# Fitting a helical minibinder to serine acetyltransferase

This site on a serine acetyltransferase from Bacillota poses a problem of mixed chemistry. Its strands and loops present aliphatic side chains, glycines that leave the backbone exposed, and a few polar groups, including an aspartate. A binder must cover the nonpolar surface while compensating any polar group it takes from water.

Target sequence: MATMIWSLNIALHSCDISPEAIIGKGFKIYHSVGIVIGNVRIGENLKIFQNVTIGSAVNNREKMIGDNVCLFSGCCVLNKIGDNVVVGANSVVLDEFPSNVTIAGIPAKIIKTKKAKLLNKAHIKKMGSLQQGM

Starting binder, 76 residues: DEESEEEEIVEIIKRIIEKYSVRVAKPVVAKILRSVPSKEARKKILEKFIKFLKKSGDSEKHKKLIRFLEELLKKL

Predicted complex (target, then binder):
Amino acid sequence: MATMIWSLNIALHSCDISPEAIIGKGFKIYHSVGIVIGNVRIGENLKIFQNVTIGSAVNNREKMIGDNVCLFSGCCVLNKIGDNVVVGANSVVLDEFPSNVTIAGIPAKIIKTKKAKLLNKAHIKKMGSLQQGM
Amino acid sequence: DEESEEEEIVEIIKRIIEKYSVRVAKPVVAKILRSVPSKEARKKILEKFIKFLKKSGDSEKHKKLIRFLEELLKKL
Repeated sequence: MATMIWSLNIALHSCDISPEAIIGKGFKIYHSVGIVIGNVRIGENLKIFQNVTIGSAVNNREKMIGDNVCLFSGCCVLNKIGDNVVVGANSVVLDEFPSNVTIAGIPAKIIKTKKAKLLNKAHIKKMGSLQQGM
Repeated sequence: DEESEEEEIVEIIKRIIEKYSVRVAKPVVAKILRSVPSKEARKKILEKFIKFLKKSGDSEKHKKLIRFLEELLKKL
């Protein structure tokens, strides 16, 4: 009974995306149940799961969410986050966060900085090529 | 300490209710409340906010939020 009622409520509140939201190319919703997106500006390749809420206290003139962001199920994003950010399940983002981090918790905190080894590898390769050419 | 954690949660919810639309505030508040492990603490927080909203004004936003919080209280 309780599980059936819960499932029916989700189906009745499936997806509520503001018509004023500006969302870049490559937007992907894996489960479009319980989605709430307010009047926000979002970059490219956003991936979201079920029960994700995105809202802003400001208008949609500035990009609130960067590119290549993944928002796991049940999280709420209420402030600016950069590119390549992962927000853990059931997290509530109240503060601004830079690019290239994983954040989680209530309130969300940085739990992991994406390794700079991809950037360092590219940088090291570039430096190594210059050294060999000399 | 549970009392200190309750006050921090109350302040977070108060800011969310003041800053965001009902559409955004409702799922966020529900999520925060479900993170509170004590059913008694959840009830106390809900009752405090219902009182706060009733004192704060009589706008349509306040009425919608009170109704929402009262429904959550019933589920406890």

No binding measurements enter this account; every structure and outcome is computed.

The binder meets the target through helix 1, helix 2 and the loop between them. Each mutant is made from, and compared with, the best design so far, called the template.

(1) Y20V/S35D. The binder's loop residue Tyr20 lies against target Gly55, Ser56, Ala57 and Leu78 and hydrogen-bonds to the Leu78 backbone; Ser35, in helix 2, grazes target Ile106. The mutant underperforms in silico and is dropped. Val20 reaches only Leu78, without the hydrogen bond, while Asp35 brushes target Asn90 and Ile106. Lost coverage of the target loop is a likely cause, though the added charge may contribute.

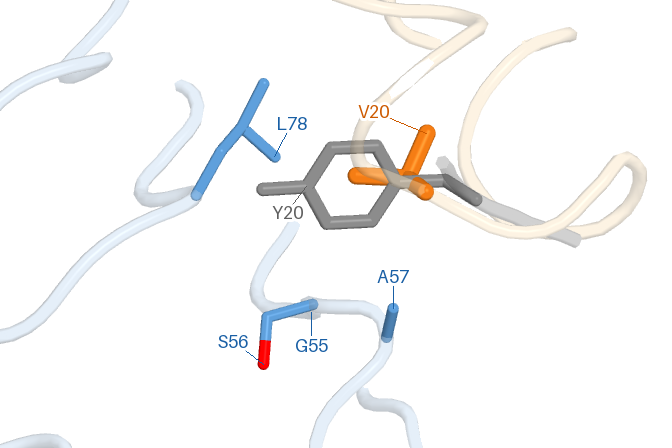
Y20V beside target Gly55, Ser56, Ala57 and Leu78, with the old side chain gray, the new one orange and target residues blue. In every panel, a dashed line is a polar contact in that particular model; a bond that most other predictions lack is treated as absent in the text.

(2) K31R. Lys31, in binder helix 2, rests on target Gly74 and Cys76. This mutant outperforms the starting design in silico and becomes the template. Arg31 stays on Cys76 and now contacts and hydrogen-bonds to target Asn90. The guanidinium group keeps the positive charge but spreads its donors more widely, which probably suits this polar patch.

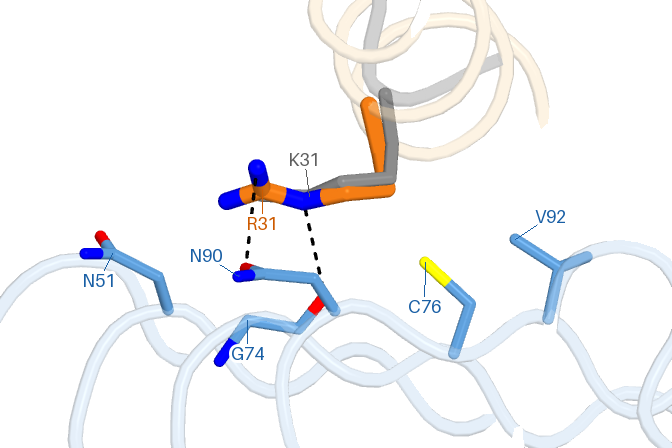
K31R among target Gly74, Cys76, Asn90 and Val92.

(3) Y20R/R31Q. Binder Tyr20 covers the target's Gly55–Ala57 loop and Leu78, and Arg31 engages Cys76 and Asn90. In silico the pair underperforms by a wide margin and is discarded. The binder shifts, with Arg20 still hydrogen-bonded to the Leu78 backbone but off Gly55–Ala57, and Gln31 still bonded to Asn90. Those bonds are apparently not enough; the missing ring, the relocated charge or both may be responsible.

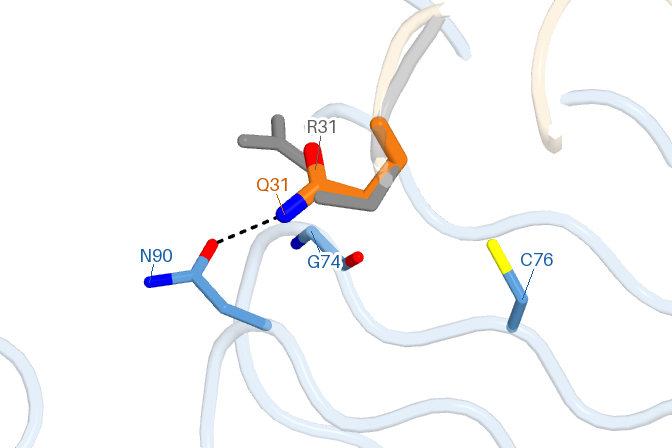
R31Q near target Gly74, Cys76 and Asn90, with the old binder superimposed on the new pose.

(4) V28F/R31V. In binder helix 2, Val28 sits on target Thr53, Cys76 and Leu78, one turn from the Arg31 contact with Asn90. The mutant underperforms severely in silico, so the template stands. No reliable binding geometry emerges. Phenylalanine may be too bulky here, and valine has no side-chain donor for Asn90, but the effects cannot be separated.

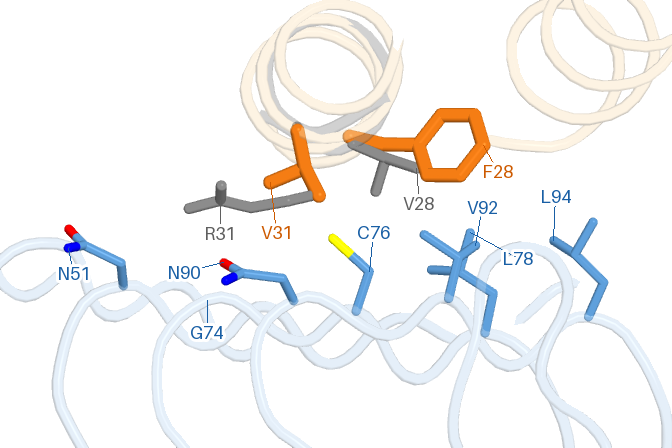
V28F/R31V with target Gly74, Cys76, Leu78 and Asn90.

(5) E5R/K44R. Neither Glu5, in binder helix 1, nor Lys44, in helix 3, touches the target consistently. The mutant outperforms the template in silico, and both substitutions are carried forward. Arg5 hydrogen-bonds to the backbone of target Ile106, whereas Arg44 stays out of contact. A long donor reaching a backbone carbonyl is a plausible explanation, although neither substitution is tested alone.

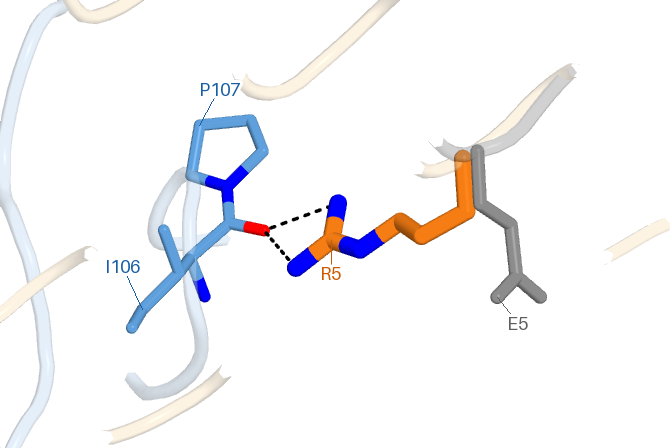
E5R next to target Ile106 and Pro107.

(6) I9W/R23E. Binder Ile9, in helix 1, just reaches target Ile106; Arg23, in helix 2, contacts target Asp16 and Ser18 and forms a salt bridge with Asp16. Heavy underperformance in silico rules this mutant out. Trp9 settles against Ile106, but the Arg5 hydrogen bond there disappears, and Glu23 only skims Asp16 and Val36. Repulsion between carboxylates and interference by the large indole are both credible causes.

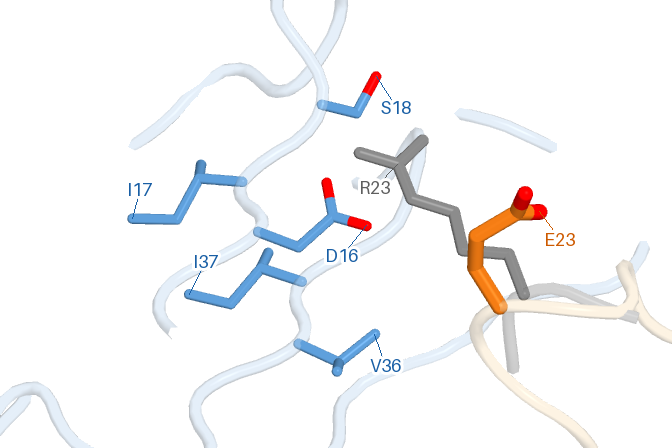
R23E facing target Asp16, Ser18 and Val36.

(7) R34I. Arg34, in binder helix 2, has no persistent partner on the target. The mutant underperforms in silico and is not kept. Ile34 finds no partner either, so contacts do not explain the result. An exposed, β-branched hydrophobic residue may simply suit the helix less well.

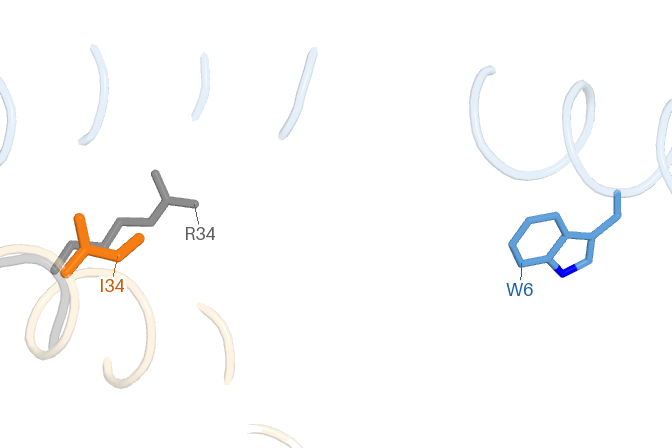
R34I shown with target Trp6.

(8) R5W/I12V. In binder helix 1, Arg5 bonds to the target's Ile106 backbone and Ile12 leans on Leu94. This combination strongly underperforms in silico and is set aside. Trp5 makes no lasting contact, while Val12 still meets Leu94. The lost hydrogen bond is the visible change, but the shorter side chain at 12 could also matter.

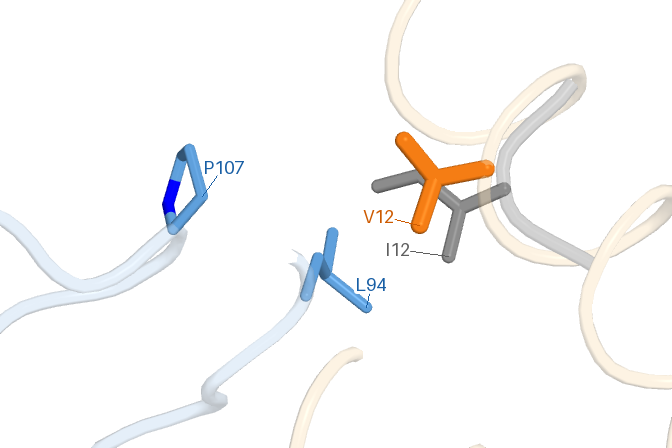
I12V beside target Leu94 and Pro107.

(9) R15L/R31N. Arg15, in binder helix 1, lightly touches target Leu94. Arg31 spans target Gly74, Cys76 and Asn90, hydrogen-bonding in this template to both Asn90 and the Gly74 backbone. The template is retained, since the mutant underperforms in silico. In a shifted pose, Leu15 lies against Leu94, and Asn31 bonds to the backbone of target Asn51 and Gly74 but leaves Asn90. The new hydrophobic contact may not repay the shorter reach at 31.

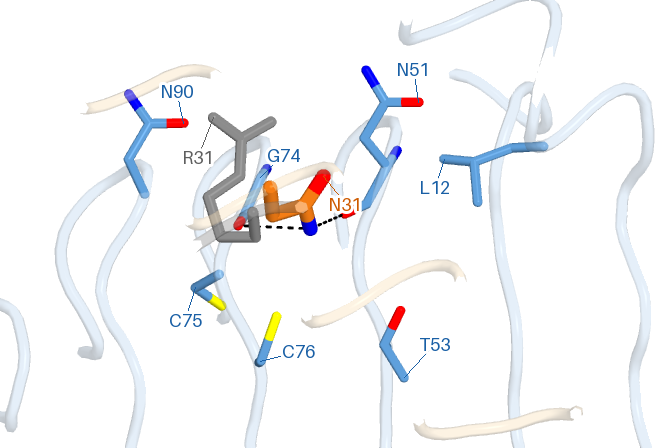
R31N among target Asn51, Gly74, Cys76 and Asn90.

(10) V28A/I32V. In binder helix 2, Val28 contacts target Thr53, Cys76 and Leu78, while Ile32 grazes Val92 and Ile106. The mutant outperforms in silico and takes over as template. Ala28 only brushes Cys76 and Leu78, yet Val32 sits more firmly on Val92 and Ile106, and binder Arg15 on Leu94. Trimming both side chains may let the helix seat better, a benefit that belongs to the pair.

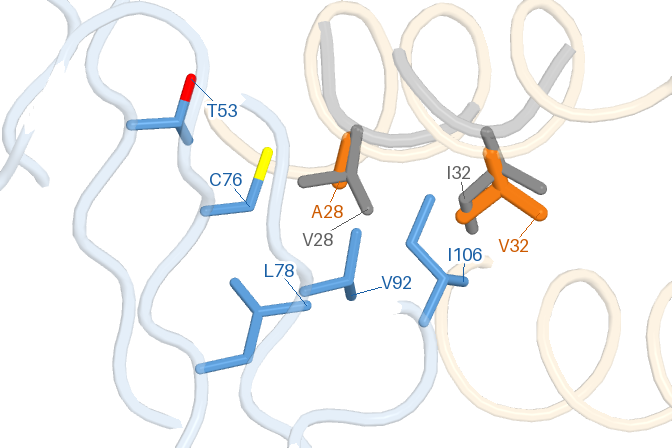
V28A/I32V against target Thr53, Cys76, Leu78, Val92 and Ile106.

(11) Y20F/H62N. Binder Tyr20 covers target Gly55–Ala57 and hydrogen-bonds to the Leu78 backbone; His62, in helix 4, has no regular target contact. The mutant is level with the template in silico and is not adopted. Phe20 preserves the packing without the hydrogen bond, and Asn62 remains uninvolved. Taken with Val20 and Arg20, this suggests that the ring matters more than the hydroxyl.

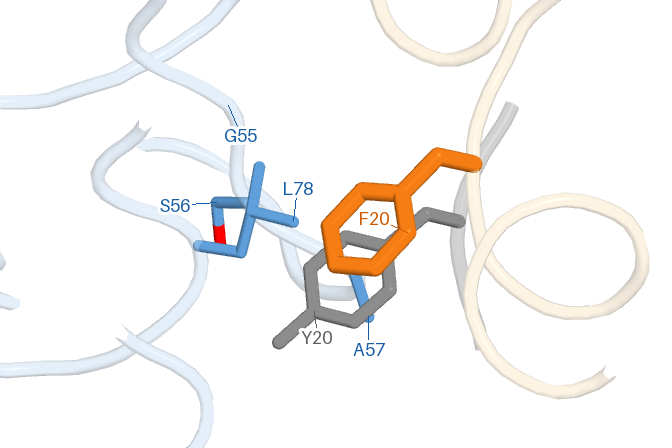
Y20F over target Gly55, Ser56, Ala57 and Leu78.

(12) I12V/A28L. Binder Ile12 rests on target Leu94 and Ile106, and Ala28 lightly meets Cys76 and Leu78. In silico the mutant underperforms markedly, leaving the template unchanged. Val12 adds target Pro107 and Leu28 presses on Cys76 and Leu78, but binder Ile16 loses Leu78, Tyr20 loses Ala57, and Arg23 no longer packs against Asp16. Leucine may prop the helix away, although Val12, also present in mutant 8, may share the blame.

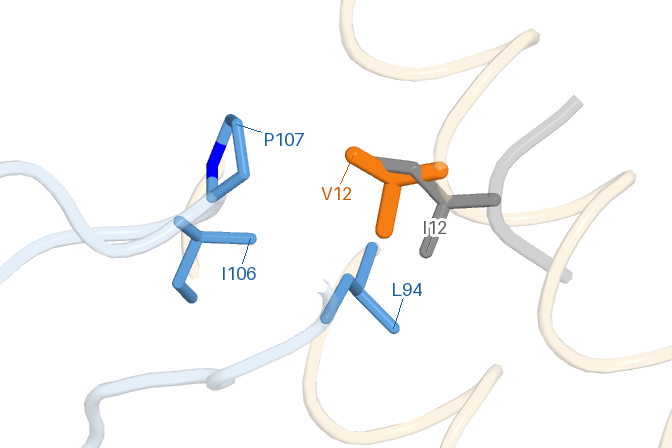
I12V near target Leu94, Ile106 and Pro107.

(13) A28R. The methyl group of binder Ala28 is in glancing contact with target Cys76 and Leu78. Arginine in its place underperforms drastically in silico and is rejected. As with Phe28, no dependable pose is obtained. This single substitution suggests that a large, charged side chain cannot be accommodated over the mostly nonpolar surface.

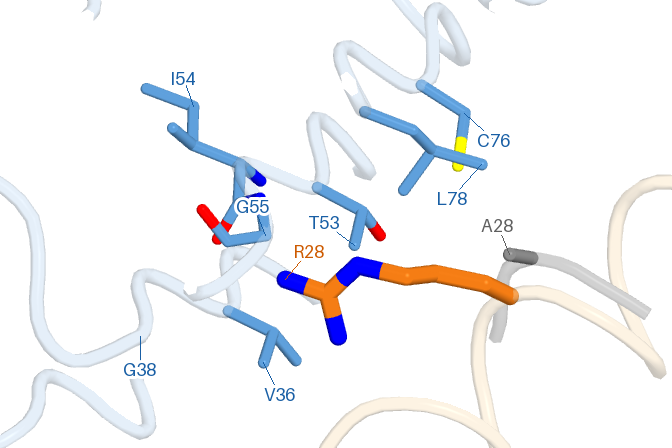
A28R with target Thr53, Gly55, Cys76 and Leu78.

(14) I16L/R23M. Ile16, in binder helix 1, contacts target Leu78; Arg23 lies along target Asp16, Ser18 and Val36, salt-bridged to Asp16. Mutant and template perform comparably in silico, and the template stays. Leu16 skims Leu78 and Leu94, while Met23 lies on Asp16, Val36 and Gly38. The salt bridge thus seems dispensable when a long neutral chain covers the patch.

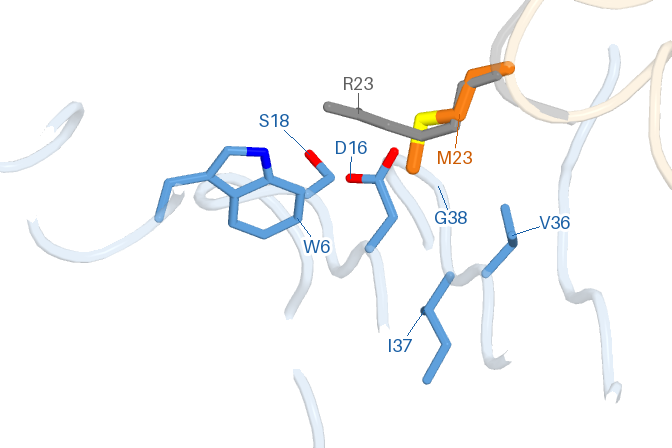
R23M beside target Asp16, Ser18, Val36 and Gly38.

(15) R23N/V24D. In binder helix 2, Arg23 engages target Asp16, Ser18 and Val36, and Val24 caps Gly55. The mutant underperforms in silico and goes no further. Asn23 loses steady contact, while Asp24 touches Gly55 and Leu78 and hydrogen-bonds to the target's Ser56 backbone. The pose moves, taking binder Ile12 off Leu94 and Ile16 off Leu78. Asparagine is probably too short, and a carboxylate beside Leu78 may be costly to desolvate.

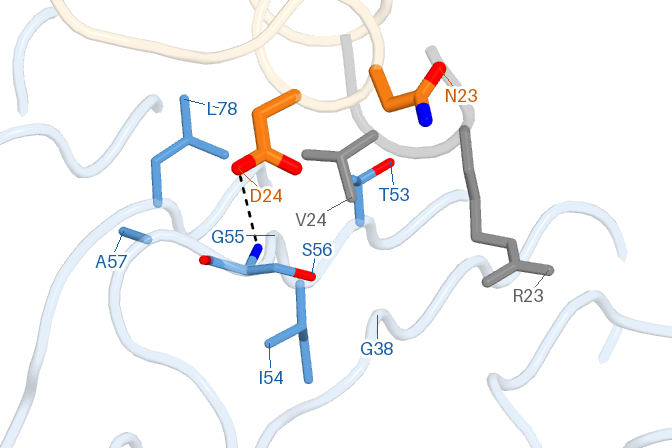
R23N/V24D near target Gly55, Ser56, Ala57 and Leu78.

(16) I12M/I16M. On binder helix 1, Ile12 meets target Leu94 and Ile106, and Ile16 meets Leu78. Performance in silico is essentially unchanged, so the isoleucines remain. Both methionines keep those contacts, and Met12 extends to target Pro107. This surface appears to accept flexible hydrophobic chains of similar volume.

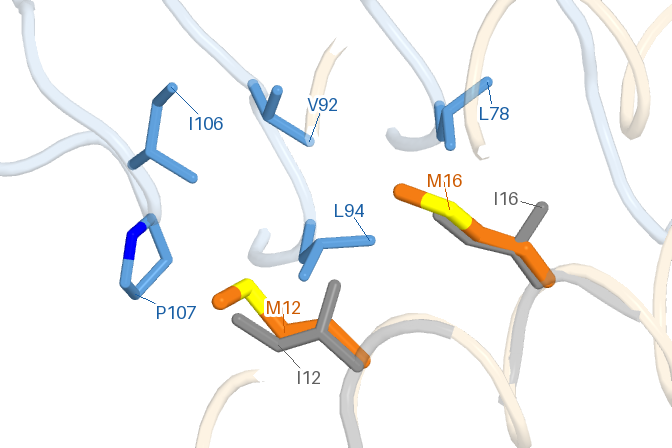
I12M/I16M against target Leu78, Leu94, Ile106 and Pro107.

The best design is mutant 10, which carries E5R/V28A/K31R/I32V/K44R. It far outperforms the starting binder in silico, and its interface is predicted with confidence.

Final sequence: DEESREEEIVEIIKRIIEKYSVRVAKPAVARVLRSVPSKEARKRILEKFIKFLKKSGDSEKHKKLIRFLEELLKKL

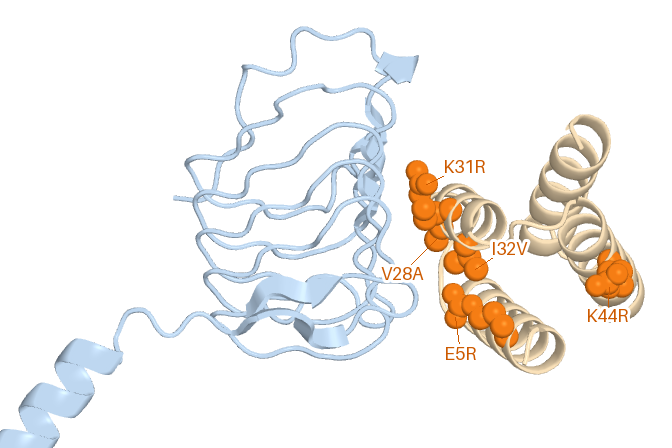
The final complex, with the target pale blue, the binder pale orange and side chains that differ from the start as orange spheres.

The predictions favor a closely fitted nonpolar center with long hydrogen-bond donors around it. Binder position 20 calls for an aromatic ring over target Gly55–Ala57 and Leu78, and positions 12 and 16 for isoleucine-sized hydrophobic chains against Leu94, Ile106 and Leu78. On helix 2, Val24 covers target Gly55, Pro27 rests on Val36 and Thr53, and the small Ala28 and Val32 pair is preferred opposite Cys76, Leu78, Val92 and Ile106. Arginine is favored at 31, for target Asn90 and the Gly74 backbone, and probably at 5, for the Ile106 backbone; Arg15 bonds to the Leu94 backbone. Position 23 takes a long chain, arginine or methionine, beside target Asp16 and Val36.

The predictions argue most clearly against bulk at binder position 28, and also against isoleucine at 34. With less certainty, because these substitutions come in pairs, they disfavor acids at 23 or 24, a short chain at 23, valine at 12, tryptophan at 5 or 9, loss of the ring at 20, and shorter replacements for Arg31.